# Reading an antibody interface with aspartate kinase

The target, an aspartate kinase sequence from Alphaproteobacteria: MPHAINLRAVPGVFSVARLSPDATLPAWFDGPGFSAMVRSDDELTLVCLQDRVPTTVEVEPNWRCLRSLGPIPFNATGILQSLIQPISEQGIGVFVLCTFDGEHILVPEKDWDKAAVSLQEAGHVFVS

The starting antibody Fv: VH: QVQLQESGPGLVKPSETLSLTCTVSGFTSKHFVIHWVRQAPGKGLEWLGVIFSEGTIKYNTPFTSRLTISVDTSKNQFSLKLSSVTAADTAVYYCARDQDGLFLHWGQGTLVTVSS VL: EIVLTQSPDFQSVTPKEKVTITCRASQSVRVELHWYQQKPDQSPKLLIKHASESLSGIPSRFSGSGSGTDFTLTINSLEAEDAATYYCQQDDIYPSTFGQGTKLEIK

Structure prediction before any mutation:
Amino acid sequence: MPHAINLRAVPGVFSVARLSPDATLPAWFDGPGFSAMVRSDDELTLVCLQDRVPTTVEVEPNWRCLRSLGPIPFNATGILQSLIQPISEQGIGVFVLCTFDGEHILVPEKDWDKAAVSLQEAGHVFVS
Amino acid sequence: QVQLQESGPGLVKPSETLSLTCTVSGFTSKHFVIHWVRQAPGKGLEWLGVIFSEGTIKYNTPFTSRLTISVDTSKNQFSLKLSSVTAADTAVYYCARDQDGLFLHWGQGTLVTVSS
Amino acid sequence: EIVLTQSPDFQSVTPKEKVTITCRASQSVRVELHWYQQKPDQSPKLLIKHASESLSGIPSRFSGSGSGTDFTLTINSLEAEDAATYYCQQDDIYPSTFGQGTKLEIK
Repeated sequence: MPHAINLRAVPGVFSVARLSPDATLPAWFDGPGFSAMVRSDDELTLVCLQDRVPTTVEVEPNWRCLRSLGPIPFNATGILQSLIQPISEQGIGVFVLCTFDGEHILVPEKDWDKAAVSLQEAGHVFVS
Repeated sequence: QVQLQESGPGLVKPSETLSLTCTVSGFTSKHFVIHWVRQAPGKGLEWLGVIFSEGTIKYNTPFTSRLTISVDTSKNQFSLKLSSVTAADTAVYYCARDQDGLFLHWGQGTLVTVSS
Repeated sequence: EIVLTQSPDFQSVTPKEKVTITCRASQSVRVELHWYQQKPDQSPKLLIKHASESLSGIPSRFSGSGSGTDFTLTINSLEAEDAATYYCQQDDIYPSTFGQGTKLEIK
């Protein structure tokens, strides 16, 4: 891979919650920590710390999060691929959020150690 | 309009298994969440558990050893089985569809009496 | 497990009066508390969501307030059709629980 990317583990365990596309943004979504909202014609997806999500809300639970650290030039190519390819080669599914400053990649908590090793073997560096 | 209909036997003998079906119709999305709630005669409402359309199931703690909730997606049918029943399990059993964390649509309920 | 305690258990009320029903949670449920109405031989019906949010098709005389542990359902200017049992329900903390109910009857 042409680039070694600095990575950081984001504290906490996350859920990916599903609401109907016309749902109002719930009060429990507003809070500290990494969060994301994506609304489409078909759904409202909310990502946040797992403990914030009420028990009756449909979730894919138990995600850990890593984030890429910049700077990453907008014209750089293959950045996301260089991050997800080592994980995918281990048979690990991910949930990816790409933002202005970089990527947040959700990895199943059970697969975290394996994913972290795979990223390091691919040349990426976890910084603390 | 979303409609839910509970069905099953009205009478079950002690120590046997109570088995109920909830048939869901009128939905515009294949994506839904179904809860089971019961109400003993003259008593309040008791949450039993939930099944999500993707197969995740959660049970109320006292029922984890006796309760099985399942779904047949080809028939839009949700099933509840409660084993080793006693008179304390006599109740009206409801299924309810969750929308955005809220129990908006309820079945009419079905009374199950546990008696020898 | 979160215990929801309603008050009163029963109240006989006169039409057009204001009625207040309370629900106290054993620990905070934030605003994830909902109110249901159940008439005899009927299924519960959602009245108020998220402590205070109104629903389409529910008469404006029904309102809710509170957060954390102390919640109130208010019926302004009671009508005869409001004779029913009222339940609070929390879904913030597993397992979901209901209050014991408050029965309203018309004098």

The site lay mostly on two stretches of the target, one around Arg18, Leu19 and Ser20, the other running from Arg52 through Pro54, Thr55 and Thr56 to the acidic Glu58 and Glu60. Antibody residues are marked VH or VL and numbered sequentially along each chain.

Every structure and outcome here reflects a prediction model's view, not a lab result. Each variant was compared with its parent, the best design up to that point.

## CDR-L1 and the neighbouring loops

VL R30W, in CDR-L1, was a predicted loss for binding. The arginine had rested against target Trp28 and Arg52 and hydrogen-bonded to the Arg52 backbone. The variant could not be placed reliably, but a rigid indole may be a poor substitute for a long, flexible hydrogen-bond donor.

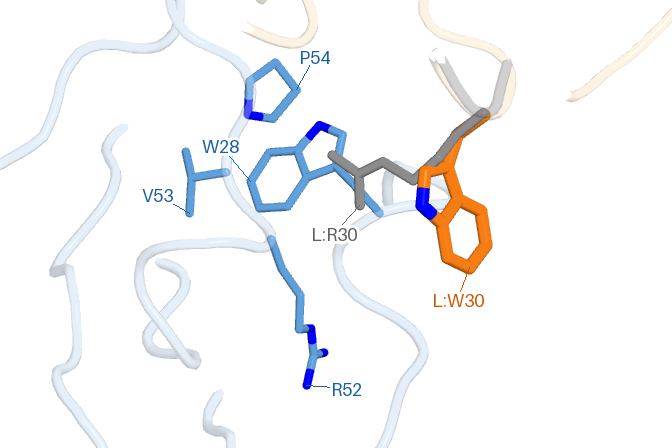
VL R30W overlaid on the parent's pose, with the old side chain gray, the new one orange, and target residues including Trp28 and Arg52 blue. The close-ups each come from a single predicted structure, whose polar contacts are dashed; some don't hold up in repeat predictions, and the text doesn't count them.

Adding VH F52S and VH D100H was expected to weaken binding. In CDR-H2, VH Phe52 had covered target Thr56 and Glu58. In CDR-H3, VH Asp100 had touched target Leu19 and hydrogen-bonded to the backbone and side chain of Ser20. Histidine may not reproduce that carboxylate grip, though the uncertain structure left either replacement suspect.

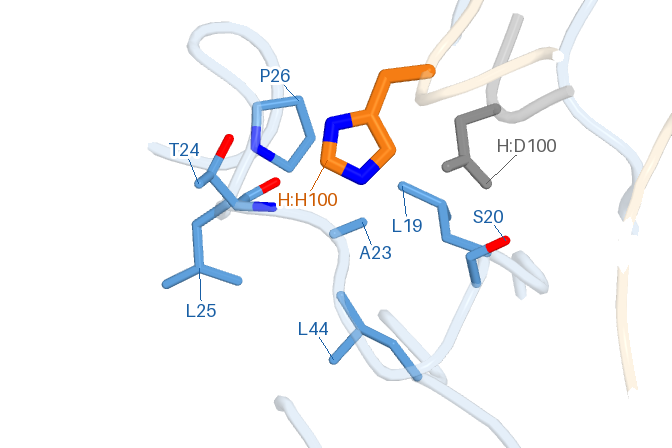
VH D100H beside target Leu19, Ser20 and Ala23.

VL R30V made predicted binding weaker. No dependable pose emerged, but valine is short and has no side-chain donor, so it presumably gave up arginine's bond to the target Arg52 backbone.

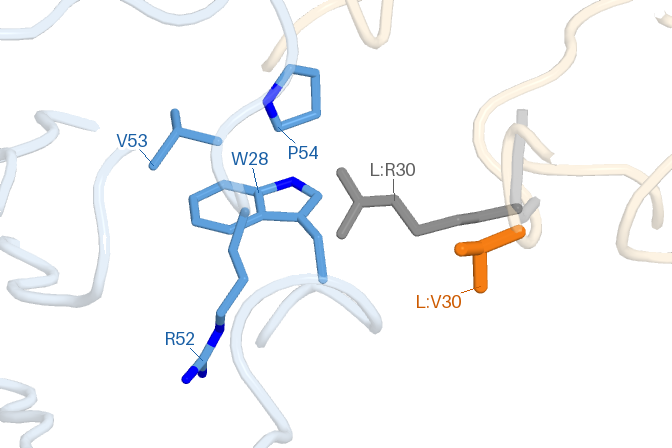
VL R30V overlaid on the parent's pose, near target Trp28 and Arg52.

With VH F52M and VL S96H swapped in, the antibody ended up a weaker binder in the model. Flexible methionine replaced the ring against target Thr56 and Glu58, while histidine enlarged a CDR-L3 serine that had no consistent target contact. The new contacts were unresolved, leaving the cause open.

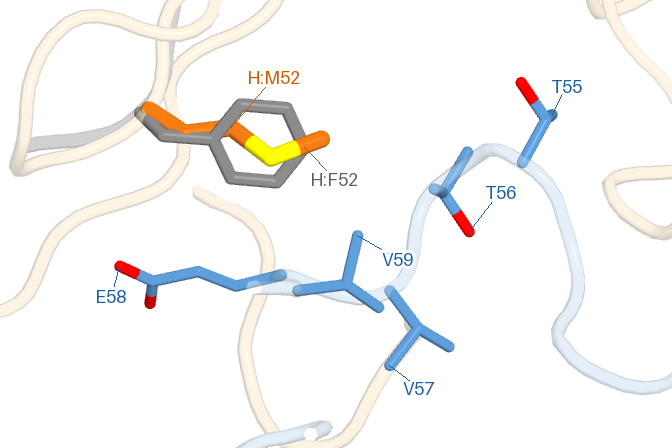
VH F52M overlaid on the parent's pose, near target Thr56 and Glu58.

## CDR-H2, CDR-H1 and the charged edges

Against the target, the VH E54N variant was predicted to perform better than the parent. The CDR-H2 glutamate had sat close to target Glu58 and Glu60, crowding negative charges together. Neutral asparagine instead lay against Glu60 and hydrogen-bonded to it and to the target Val59 backbone. Trading repulsion for hydrogen bonding probably explained the gain, and this variant became the parent.

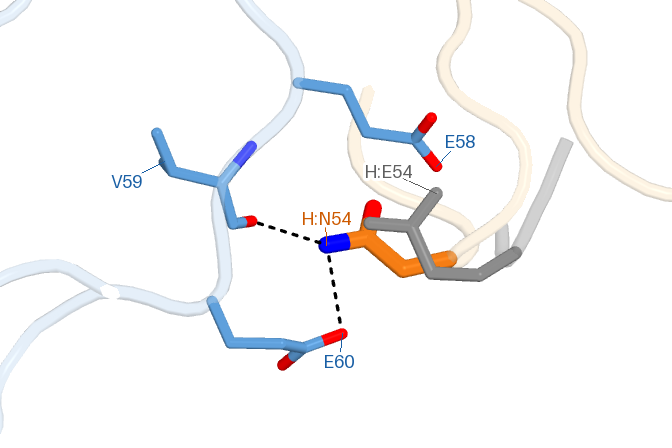
VH E54N beside target Glu58, Val59 and Glu60.

VH H31Q with VL R30D was a large computed loss for binding. VH His31, in CDR-H1, had leaned on and hydrogen-bonded to target Arg18, while VL Arg30 held the target Arg52 backbone. Aspartate might look attractive near a target arginine, but its side chain cannot donate to a backbone carbonyl. Both attachments may have suffered, although no reliable structure confirmed it.

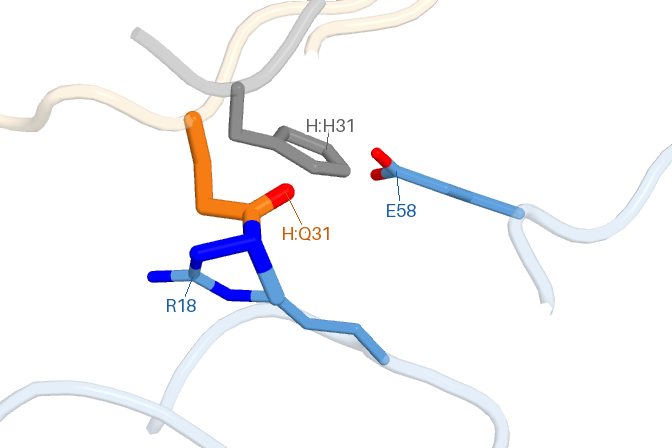
VH H31Q beside target Arg18 and Glu58.

Adding VH S53D and VL R30Y was expected to make binding much weaker. VH Ser53, in CDR-H2, had hydrogen-bonded to target Glu58, so aspartate plausibly brought repulsion back to the acidic patch. Tyrosine meanwhile removed the arginine that reached target Arg52. The pose was uncertain, and the effects could not be separated.

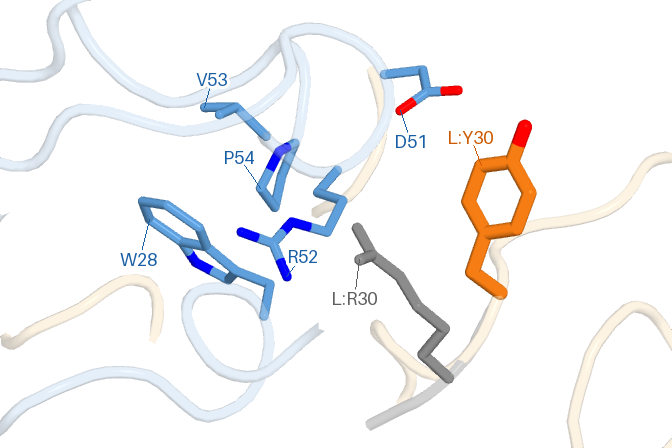
VL R30Y beside target Trp28, Asp51 and Arg52.

## CDR-H3 and CDR-L3

VH D100L with VL I93V made modelled binding far weaker. Leucine branches like aspartate, but its side chain cannot hydrogen-bond to target Ser20. VL Ile93, in CDR-L3, had only grazed target Thr55, so trimming it seemed the less likely cause, though the model offered no trustworthy arrangement to check.

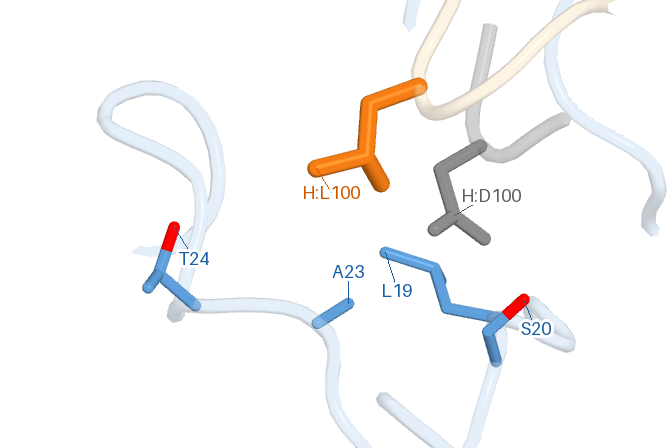
VH D100L beside target Leu19 and Ser20.

Swapping in VH G101R and VL D92R left a much weaker predicted binder. VH Gly101 had hydrogen-bonded through its backbone to target Thr56, and VL Asp92 had lightly brushed target Pro54 and Thr55. Neither arginine could be located with confidence. Such a close backbone approach at VH 101 may leave little room for a long side chain.

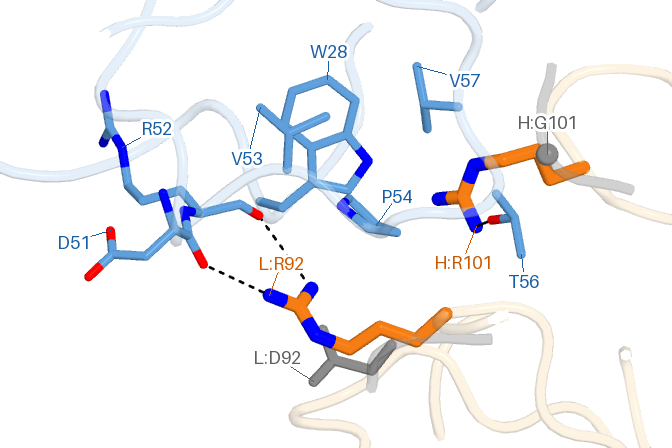
VL D92R and VH G101R near target Arg52, Pro54 and Thr56.

The variant carrying VH D100W and VL D91Y performed far worse than the parent in the prediction. VH Asp100 had gripped target Ser20, while VL Asp91 had bonded to target Thr55 and Thr56 and nestled against the latter. The resulting geometry was unclear, but large aromatics probably fitted poorly where compact polar groups had been.

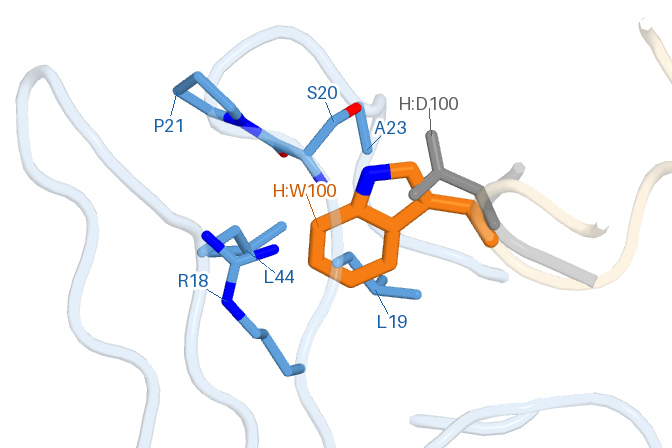
VH D100W overlaid on the parent's pose, near target Arg18, Leu19 and Ser20.

## Around target Thr55 and Thr56

VH F52L with VH D98V was a predicted gain for binding, and both were carried forward. Leucine only skimmed target Glu58, where phenylalanine had pressed against both Thr56 and Glu58. The CDR-H3 valine, like the aspartate before it, made glancing contact with target Thr56.

Nearby, VH Ser53 gained a backbone hydrogen bond to target Glu58, but VH His35 lost its packing against target Thr56 and VH Asn54 lost its bond to the target Val59 backbone. This mixed exchange did not clearly explain the gain. Removing a negative charge near an acidic surface may have helped, but neither replacement was tested alone.

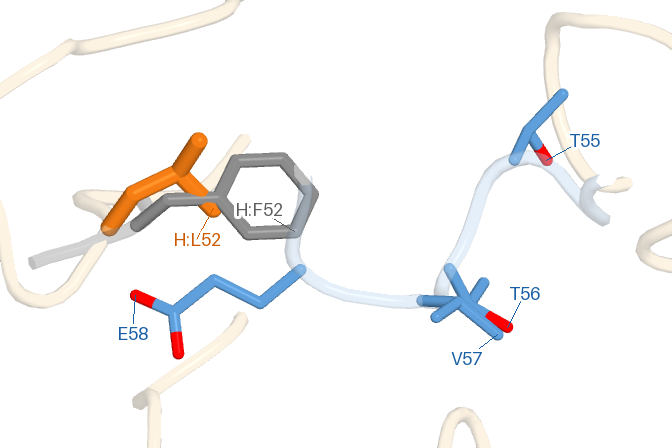
VH F52L beside target Thr56 and Glu58.

Adding VH L52G and VL S96Y was expected to weaken binding sharply. The old contacts were faint, VH Leu52 with target Glu58 and VL Ser96 with target Thr55 and Thr56, and the new ones could not be established. Glycine may have loosened CDR-H2, or tyrosine may have crowded the threonines.

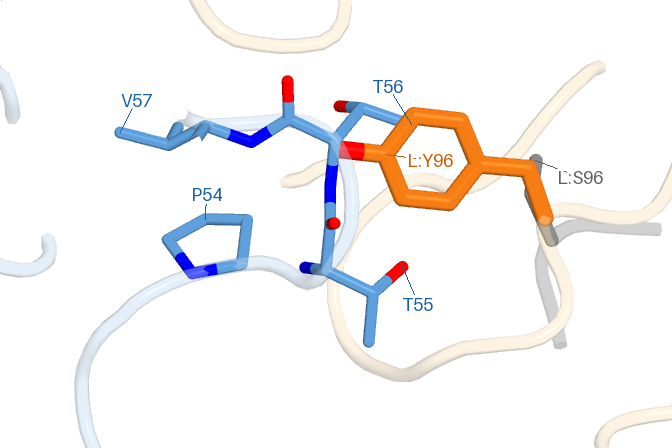
VL S96Y overlaid on the parent's pose, near target Thr55 and Thr56.

VH G101K made computed binding much weaker. Here the glycine was replaced on its own, so the loss belonged to this position. Although the model settled on no clear pose, lysine, like arginine earlier, probably obstructed the backbone's approach to target Thr56 or disfavored the loop shape that glycine allowed.

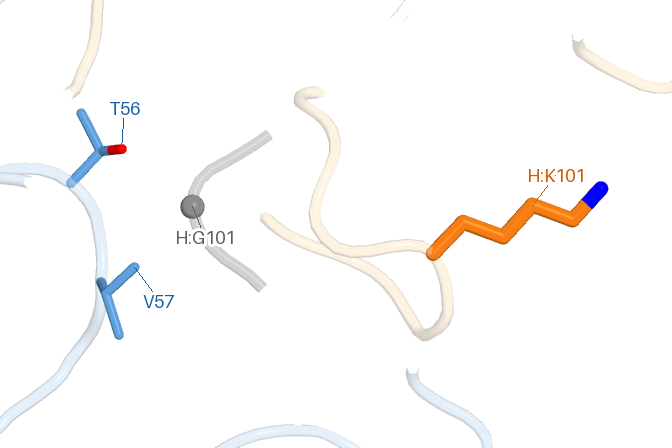
VH G101K overlaid on the parent's pose, near target Thr56 and Val57.

With VL V31L and VL D91N swapped in, the antibody ended up a far stronger predicted binder, and both were kept. In CDR-L1, leucine just reached target Ala27, whereas valine had made no steady contact. VL Asn91 preserved the backbone pairing with target Thr55 and the hydrogen bond and packing with Thr56, though its backbone no longer bonded to the Thr55 side chain.

Alongside it, VL Asp92 gained a backbone-to-backbone bond with target Thr55, and VH His35 again met target Thr56. A neutral amide of aspartate's size may have let CDR-L3 settle against the threonines without burying a charge, but the leucine could also have contributed.

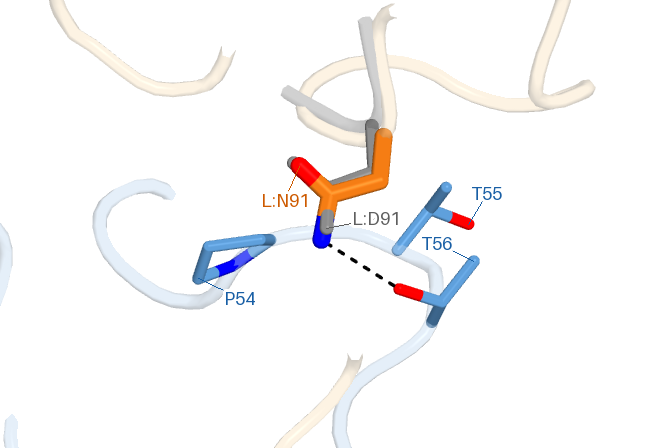
VL D91N beside target Pro54, Thr55 and Thr56.

## The interface as a whole

The best design combined VH F52L, E54N and D98V with VL V31L and D91N. It was predicted to bind far better than the start, with a confidently modelled interface.

Its sequence: VH: QVQLQESGPGLVKPSETLSLTCTVSGFTSKHFVIHWVRQAPGKGLEWLGVILSNGTIKYNTPFTSRLTISVDTSKNQFSLKLSSVTAADTAVYYCARVQDGLFLHWGQGTLVTVSS VL: EIVLTQSPDFQSVTPKEKVTITCRASQSVRLELHWYQQKPDQSPKLLIKHASESLSGIPSRFSGSGSGTDFTLTINSLEAEDAATYYCQQNDIYPSTFGQGTKLEIK

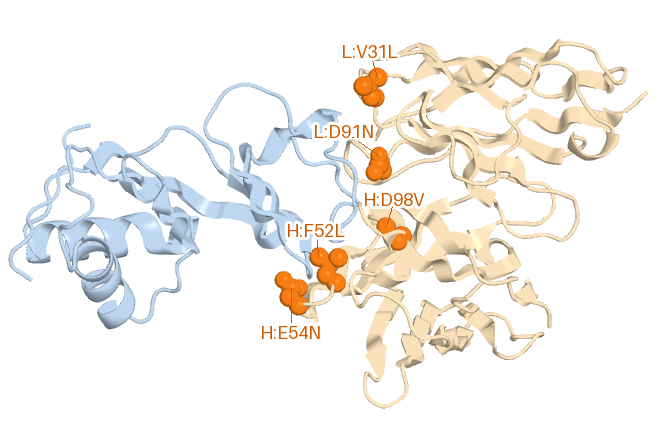
The final complex, with the target pale blue, the antibody pale orange, and side chains that differ from the start as orange spheres.

At the center, the predictions favored a close polar fit around target Thr55 and Thr56: glycine at VH 101, a compact amide at VL 91, backbone pairing from VL 91 and 92, and packing from VH His35 and Phe103. Around that, they favored VH Asp100 as a hydrogen-bond acceptor for target Ser20, VL Arg30 as a long donor to the target Arg52 backbone, and VH His31 against target Arg18. Opposite target Glu58 and Glu60, they preferred neutral hydrogen-bonding residues, VH Ser53 and Asn54, while VH 52 did not need an aromatic ring.

They argued against acids facing those glutamates, long side chains at VH 101, and replacing VL Arg30 or VH Asp100. Rings at VL 91 or 96 also looked unfavorable, although that warning, like those for VH 53 and 100, rested only on paired replacements.